# Minibinder design against a fungal FCP1 homology domain-containing protein

Target, a fungal FCP1 homology domain-containing protein: MVEVKLNSQVATLYYVQKRPYCDLFLKQVSKWYNLVIFTASVKEYADPVIDYLESEKKYFQNRYYRDHCTLRDGQGYIKDLSSVDKNLNNVIIIDNSPISYALHENNAIIVEGWINDPSDSDLLNLIPLLNGLRYTTDVRSILGLKNGEIALEK

Starting design, an 88-residue minibinder: KPILILRVGDVEVDEEAVEELRERFQKILEEEDDDDDDEVEVEVRPFVSSLLSGAPVQVNKNVSEKLIKKFAQAIRTVFEKQAERRRQ

Predicted structure:
Amino acid sequence: MVEVKLNSQVATLYYVQKRPYCDLFLKQVSKWYNLVIFTASVKEYADPVIDYLESEKKYFQNRYYRDHCTLRDGQGYIKDLSSVDKNLNNVIIIDNSPISYALHENNAIIVEGWINDPSDSDLLNLIPLLNGLRYTTDVRSILGLKNGEIALEK
Amino acid sequence: KPILILRVGDVEVDEEAVEELRERFQKILEEEDDDDDDEVEVEVRPFVSSLLSGAPVQVNKNVSEKLIKKFAQAIRTVFEKQAERRRQ
């Protein structure tokens, strides 16, 4: 889908495609989780994209941007999850960039970025895991084991 | 309720795709705006994330509905090329 935003001097065109099952995913997990956006992009760039995701329903309780990230020289922007909540036992981050969750690797579900594959089902396949994690005392106990297992297989 | 943090808008499109988008947009503008003496500046910041992909594009001109459709097709073409390269 293409959206155009204009200001007094610049026209901005936004071409955006939703990953397969994106709307279903957001509808379902918003029943289970408080949803938050955390992006390494600046607010001006990210907000129109988030607004598009929320065109029919508001999902996200908070939006965190580049100025909420910690820049690690030579590596990129780290998303410090303690700025979202003090209690990390119930915080999950889904991100396709390892530097983003480098401070909290045991809170991460690793999902590849999506370009345009219409047969992709990764979001749909995450729903059972996210349902199960609702009942854990500390998500890091499960995700830490899962992520450690992935690291050993490399 | 536990907190689920989602990513949107972080750039991850290679430089070849960015440059091709720039060239295609410039060509489209030249074909549709044949009497403009001003240099056209195009800024492209394509992104790939876990929920969606996209390409915000800034131009220094008003964008007509006809131009929007041409830009959208160019973006779609370039993303299809990038996806094909990654599958190989």
């Amino acid at each position: 889908m293409v959206e155009v935003k204009l200001n007094s001097q610049v026209a901005t065109l936004y071409y955006v495609q939703k990953r397969p099952y994106c709307d279903l995913f957001l509808k379902q997990v918003s029943k289970w989780y408080n949803l938050v956006i955390f992006t390494a992009s600046v607010k001006e760039y990210a907000d129109p994209v988030i607004d598009y995701l929320e065109s029919e329903k508001k999902y996200f309780q908070n939006r965190y941007y580049r100025d909420h990230c910690t820049l690690r020289d030579g590596q990129g922007y780290i998303k410090d999850l303690s700025s979202v909540d003090k209690n990390l036992n119930n915080v999950i981050i889904i991100d396709n960039s390892p530097i983003s969750y480098a401070l909290h690797e045991n809170n991460a579900i690793i999902v590849e970025g999506w370009i345009n594959d219409p047969s992709d089902s990764d979001l749909l396949n995450l729903i059972p895991l996210l349902n199960g994690l609702r009942y854990t005392t500390d998500v890091r106990s499960i995700l830490g084991l899962k992520n450690g297992e992935i690291a050993l297989e490399k | 309720k536990p907190i689920l943090i989602l990513r949107v808008g972080d750039v991850e499109v290679d430089e070849e795709a960015v440059e091709e988008l720039r060239e295609r947009f410039q060509k489209i503008l030249e074909e549709e705006d044949d009497d403009d003496d001003d240099e056209v500046e195009v800024e492209v910041r394509p992104f790939v994330s876990s929920l969606l992909s996209g390409a915000p594009v800034q131009v220094n001109k008003n964008v007509s509905e006809k131009l929007i459709k041409k830009f959208a097709q160019a973006i779609r073409t370039v993303f299809e090329k990038q996806a094909e390269r990654r599958r190989q």

The binder's first strand runs between two target strands, pairing with Asn34 to Phe38 on one side and Asn90 to Ile94 on the other. A second stretch, binder residues 48 to 59, passes the target's Trp114 and Arg19 and then pairs with target residues Ala11 to Gln17. A binder helix rests against the target's Tyr15 and Ile115.

Every structure and binding effect described here is predicted by computation, not measured.

## Round 1: P56K

Once P56K is made, the predicted interaction with the target is greatly strengthened. Binder Pro56, in the third strand, lies against the target's Tyr14 and Tyr45. Lysine keeps both contacts and also reaches Thr12. Proline lacks a backbone NH and fits poorly in a paired strand, so its removal may matter as much as the added reach. P56K is carried forward.

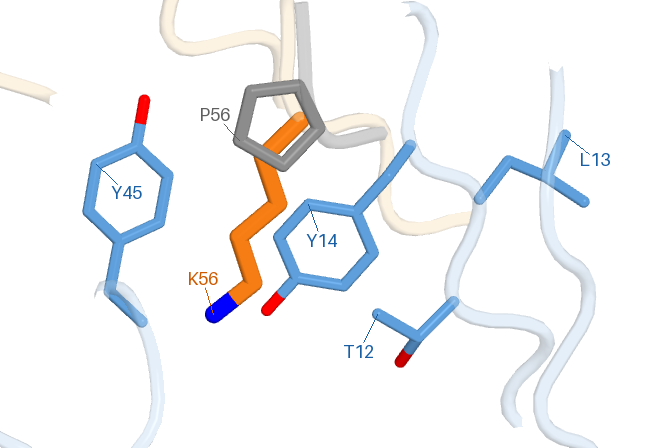
P56K beside target Thr12, Tyr14 and Tyr45, with the old side chain in gray, the new one in orange and target residues in blue. Only one of the repeated predictions is pictured each time, with dashes for its possible hydrogen bonds; the text counts only contacts that most of the models share.

## Round 2: L51F, K56H and N60Q

When introduced together, L51F, K56H and N60Q are predicted to impair binding. In a binder loop, Phe51 stays against the target's Phe25 and Leu123 but trades Cys22 for Ile94. Binder His56 no longer reaches Thr12, while position 60 only grazes the target with either side chain. A poorly fitting ring at 51 or shorter reach at 56 could be responsible. The running best is unchanged.

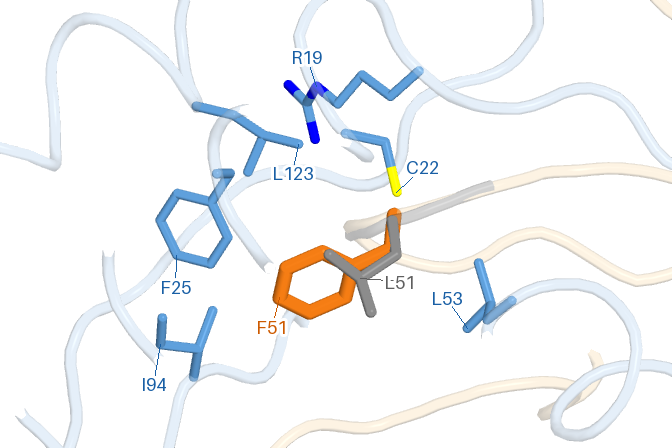
L51F among target Cys22, Phe25, Ile94 and Leu123.

## Round 3: I3T and V48F

Under I3T and V48F, predicted binding is better. In the binder's first strand, Ile3 contacts the target's Val36, Val84, Asp85 and Val91. Threonine gives up hydrophobic contact for a hydrogen bond to Asp85 and keeps the backbone pairing. In the second strand, binder Phe48 covers the target's Gly113 and Ile115 but loses valine's contact with Trp114. Either the new polar bond or the broad aromatic face could supply the gain. Both substitutions are carried forward.

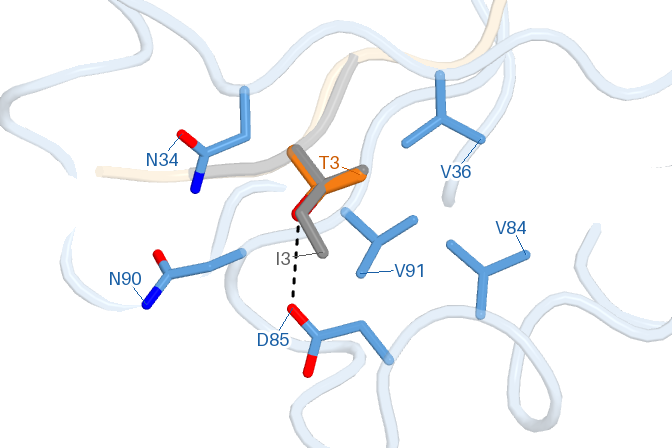
I3T near target Val36, Val84, Asp85 and Val91.

## Round 4: Q58F

For modelled binding, Q58F is neutral. Binder Gln58, in the third strand, touches the target's Thr12. Phenylalanine adds a contact with Tyr45, but binder Phe47 loses its own contact with that tyrosine, so the two changes may cancel. Gln58 stays.

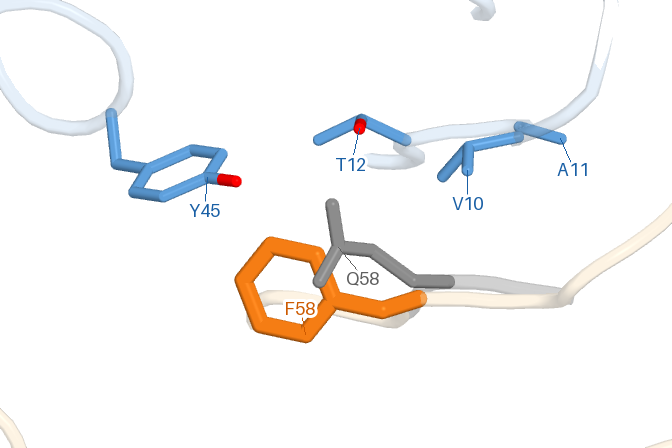
Q58F beside target Thr12 and Tyr45.

## Round 5: K1R and S53P

Compared with the running best, K1R with S53P gives much weaker predicted binding. At the binder's N-terminus, Arg1 adds hydrogen bonds to the backbone of target Lys31 and Tyr33, but loses lysine's packing against Trp32 and Tyr33. In the third strand, Pro53 lacks the serine hydroxyl that bonds to the backbone of target Ile115, and its ring may strain the strand. Farther away, binder Asp10 loses its salt bridge with target Lys79. Proline is the likelier cause, though this round cannot separate the two. Neither is kept.

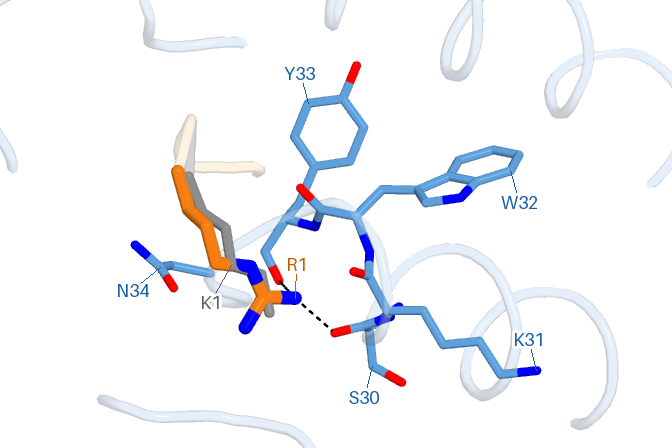
K1R next to target Ser30, Lys31, Trp32 and Tyr33.

## Round 6: R7P, L52G and S53V

Once R7P, L52G and S53V are made, the modelled interaction is severely undermined. Binder Arg7, in the first strand, forms a salt bridge with the target's Asp95 and a hydrogen bond to Asn96, and proline makes neither. Gly52 has no side chain to fill leucine's place against target Val16, Val49 and Leu53. Binder Val53 still touches Trp114 and Ile115 but cannot make serine's hydrogen bond. Polar and hydrophobic anchors thus disappear together, and all three substitutions are dropped.

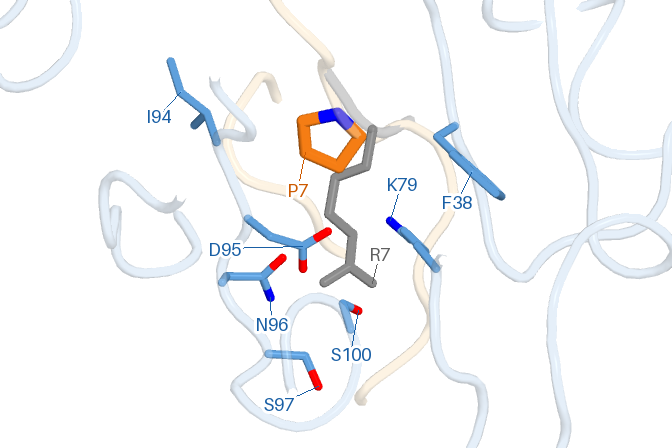
R7P near target Lys79, Ile94, Asp95 and Asn96.

## Round 7: R7P and S53V

When introduced with Leu52 left in place, R7P and S53V are predicted to impair binding. The binder again loses its polar bonds to target Asp95, Asn96 and Ile115. The decline is smaller than in round 6, which differs only by L52G, so the hydrophobic packing of binder Leu52 appears to matter in its own right. The remaining loss cannot be divided between positions 7 and 53. The running best stands.

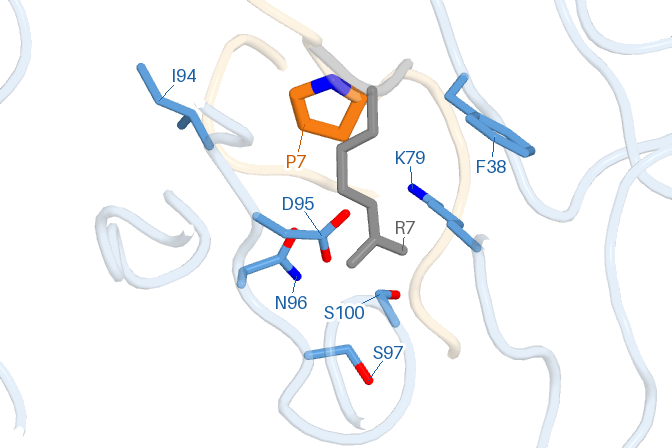
R7P beside target Ile94, Asp95 and Asn96.

## Round 8: S50I

Under S50I, predicted binding is essentially unaffected. Binder Ser50, in a loop, touches the target's Val111 and bonds to Arg19 through its backbone. Isoleucine keeps these and extends to Ile94, Asp95 and Asn96. Placing a nonpolar group against partly polar neighbors may offset the extra contact. The substitution is not adopted.

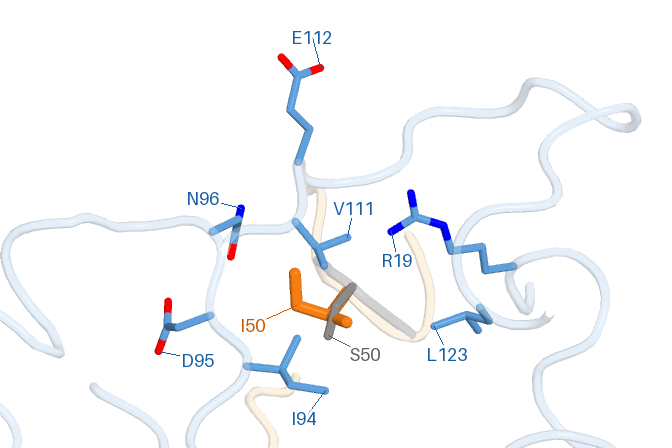
S50I among target Arg19, Ile94, Asp95, Asn96 and Val111.

## Round 9: T3I and K56F

For predicted binding, the pair T3I and K56F is neutral. Binder Ile3 recovers its hydrophobic contacts with target Val36, Val84 and Val91 and gives up the hydrogen bond to Asp85. Binder Phe56 stays against Tyr14 and Tyr45, exchanging Thr12 for Val49. Unless opposing effects cancel, position 3 accepts either β-branched residue and position 56 does not need a positive charge. The running best keeps Thr3 and Lys56.

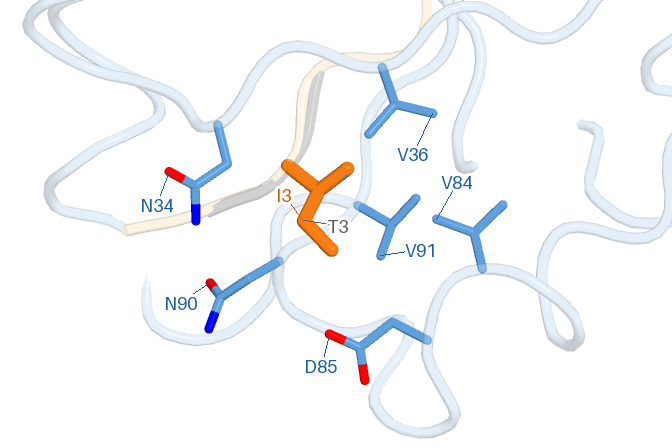
T3I near target Val36, Val84, Asp85 and Val91.

## Round 10: P2S

Against the running best, P2S is equivalent in modelled binding. Like proline, binder Ser2 touches the target's Tyr33 and Asn90 and pairs with the backbone of Asn34. The proline ring seems to offer nothing at this loop position that another small residue cannot. The design is left as it is.

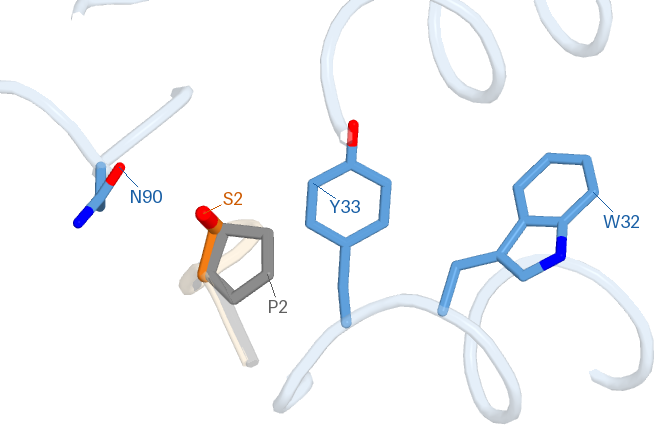
P2S beside target Tyr33 and Asn90.

## Round 11: F48L, A72G and A83G

Once F48L, A72G and A83G are made, the computed interaction is sharply weakened. Binder Leu48 keeps contact with the target's Ile115 but not Gly113. In the binder's second helix, Ala72 and Ala83 rest on target Tyr15 and Ile115 respectively, and the glycines scarcely reach them. Glycine also tends to destabilize helices, so lost packing and a looser helix may both contribute. None of the three is kept.

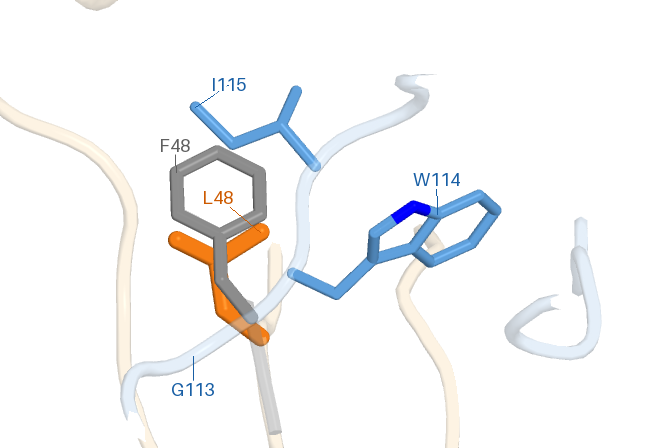
F48L against target Gly113, Trp114 and Ile115.

## Round 12: K1R and D34G

When introduced into this binder, K1R and D34G have no appreciable effect on predicted binding. Binder Arg1 adds a hydrogen bond to the backbone of target Lys31 and contacts Asn34 instead of Trp32 and Tyr33. Binder position 34, in a loop, has no stable contact with the target before or after. The apparent tolerance of Arg1 points to S53P as the main problem in round 5. The running best is unchanged.

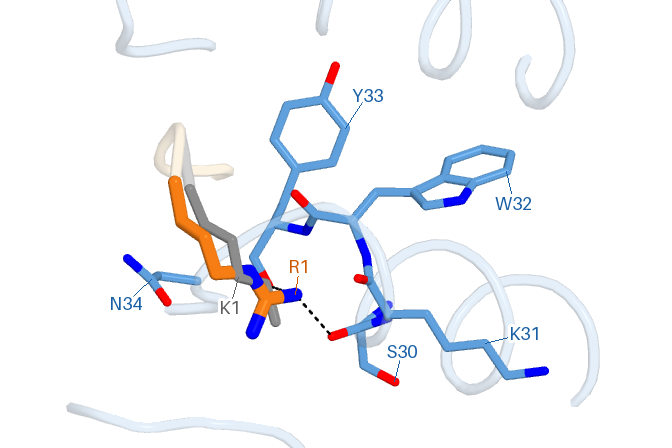
K1R beside target Ser30, Lys31, Trp32, Tyr33 and Asn34.

## Round 13: P2K, D10E and S50P

Under P2K, D10E and S50P, modelled binding is better. Binder Lys2 keeps proline's contacts and extends to the target's Leu133, Arg134 and Val139. It also forms hydrogen bonds to Asn90 and the backbone of Arg134 and Thr136. In the loop after the first strand, binder Glu10 keeps the salt bridge with Lys79 but loses a hydrogen bond to Thr39. Binder Pro50 adds contacts with Ile94, Asp95 and Asn96 and may stiffen its loop.

Lysine's reach is an appealing explanation, since serine at 2 and isoleucine at 50 each bring no predicted gain, but none of these three substitutions is tested alone. All are carried forward.

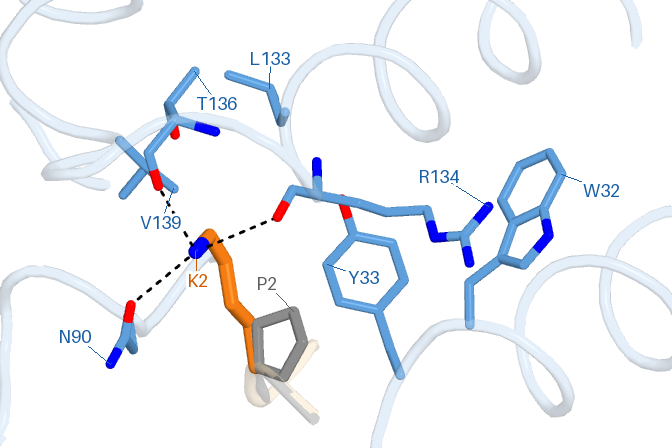
P2K with target Asn90, Leu133, Arg134, Thr136 and Val139.

## Round 14: E10D and S53V

For predicted binding, E10D with S53V is strongly detrimental. Binder Asp10 regains the hydrogen bond to the target's Thr39 and keeps the Lys79 salt bridge. Binder Val53 again forfeits the hydrogen bond to the backbone of Ile115. Because aspartate at 10 is present in every earlier running best, suspicion falls mainly on valine, though the local contacts hardly explain the size of the drop. Both substitutions are discarded.

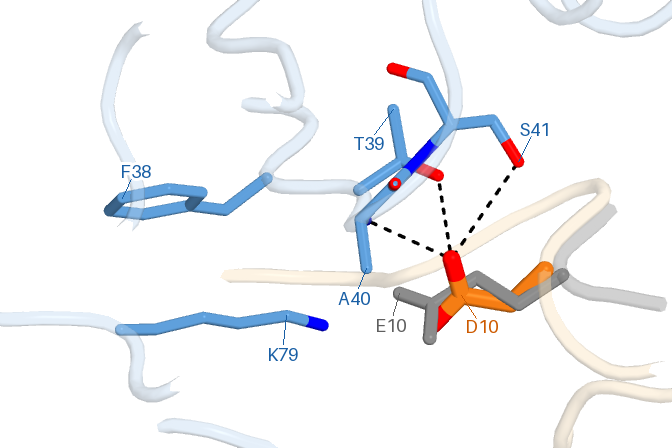
E10D near target Thr39, Ala40 and Lys79.

## Round 15: I5V

Relative to the running best, I5V gives equivalent predicted binding. In the binder's first strand, Val5 keeps the backbone pairing and the contacts with target Phe38 and Ile93, while exchanging Val84 and Val91 for Val36 and Leu81. This hydrophobic patch seems to accommodate either branched side chain. Ile5 stays.

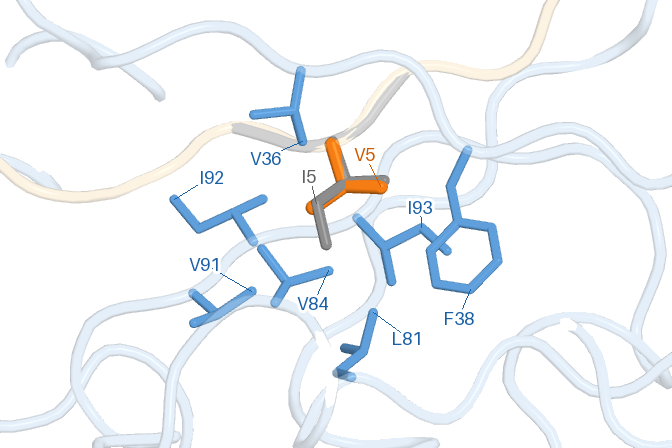
I5V among target Val36, Phe38, Leu81, Val84, Val91 and Ile93.

## Round 16: V11E

Once V11E is made, the predicted interaction is preserved. Binder position 11 sits in a loop and makes no lasting target contact as valine or glutamate, which probably explains why the added charge matters little. The substitution is not adopted.

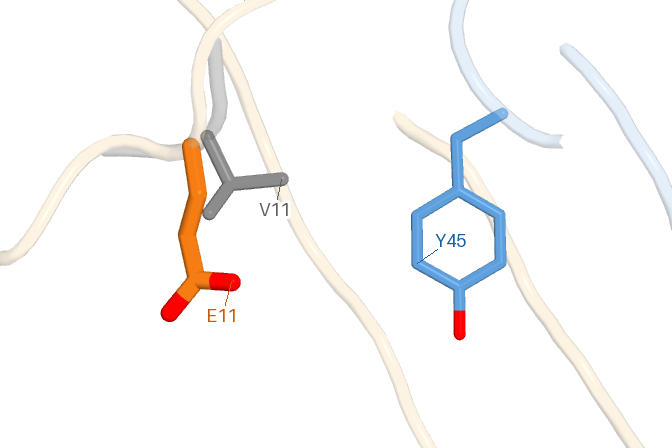
V11E shown with target Tyr45.

## The best design

The best design overall comes from round 13 and carries P2K, I3T, D10E, V48F, S50P and P56K. Its modelled interface is a confident prediction, and it is expected to bind far better than the starting design.

Final sequence: KKTLILRVGEVEVDEEAVEELRERFQKILEEEDDDDDDEVEVEVRPFFSPLLSGAKVQVNKNVSEKLIKKFAQAIRTVFEKQAERRRQ

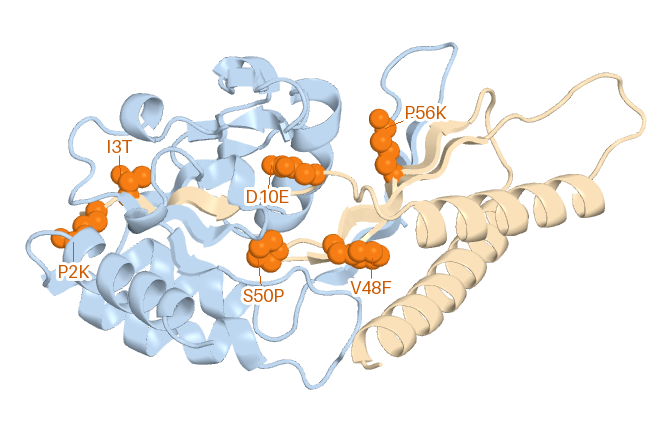
The final complex, with the target in pale blue, the binder in pale orange and side chains that differ from the start as orange spheres.

## What the target wants from a binder

The predictions favor two stretches of backbone pairing, at binder residues 2 to 6 and 53 to 59, supported by hydrophobic side chains. Binder Leu4, Leu6 and isoleucine or valine at 5 line the first, while Leu51 and Leu52 anchor the approach to the second. The best design also places Phe48 over target Gly113 and Ile115, and helix alanines 72 and 83 against Tyr15 and Ile115.

The favored polar contacts join binder Arg7 to target Asp95 and Asn96, an acidic residue at 10 to Lys79, and binder Ser53 to the backbone of Ile115. Lysine at 2 and proline at 50 belong to an improved combination, although their separate contributions are unknown. Position 56 does well with lysine, and apparently phenylalanine, against the target's Tyr14 and Tyr45. Binder positions 1, 3, 11, 34 and 58 appear tolerant of the changes tried.

The predictions argue against proline at 56 and glycine at 52. With less certainty, because these changes come only in combinations, they also disfavor replacing Ser53, putting proline at 7, placing glycine in the contacting helix, and pairing Phe51 with His56.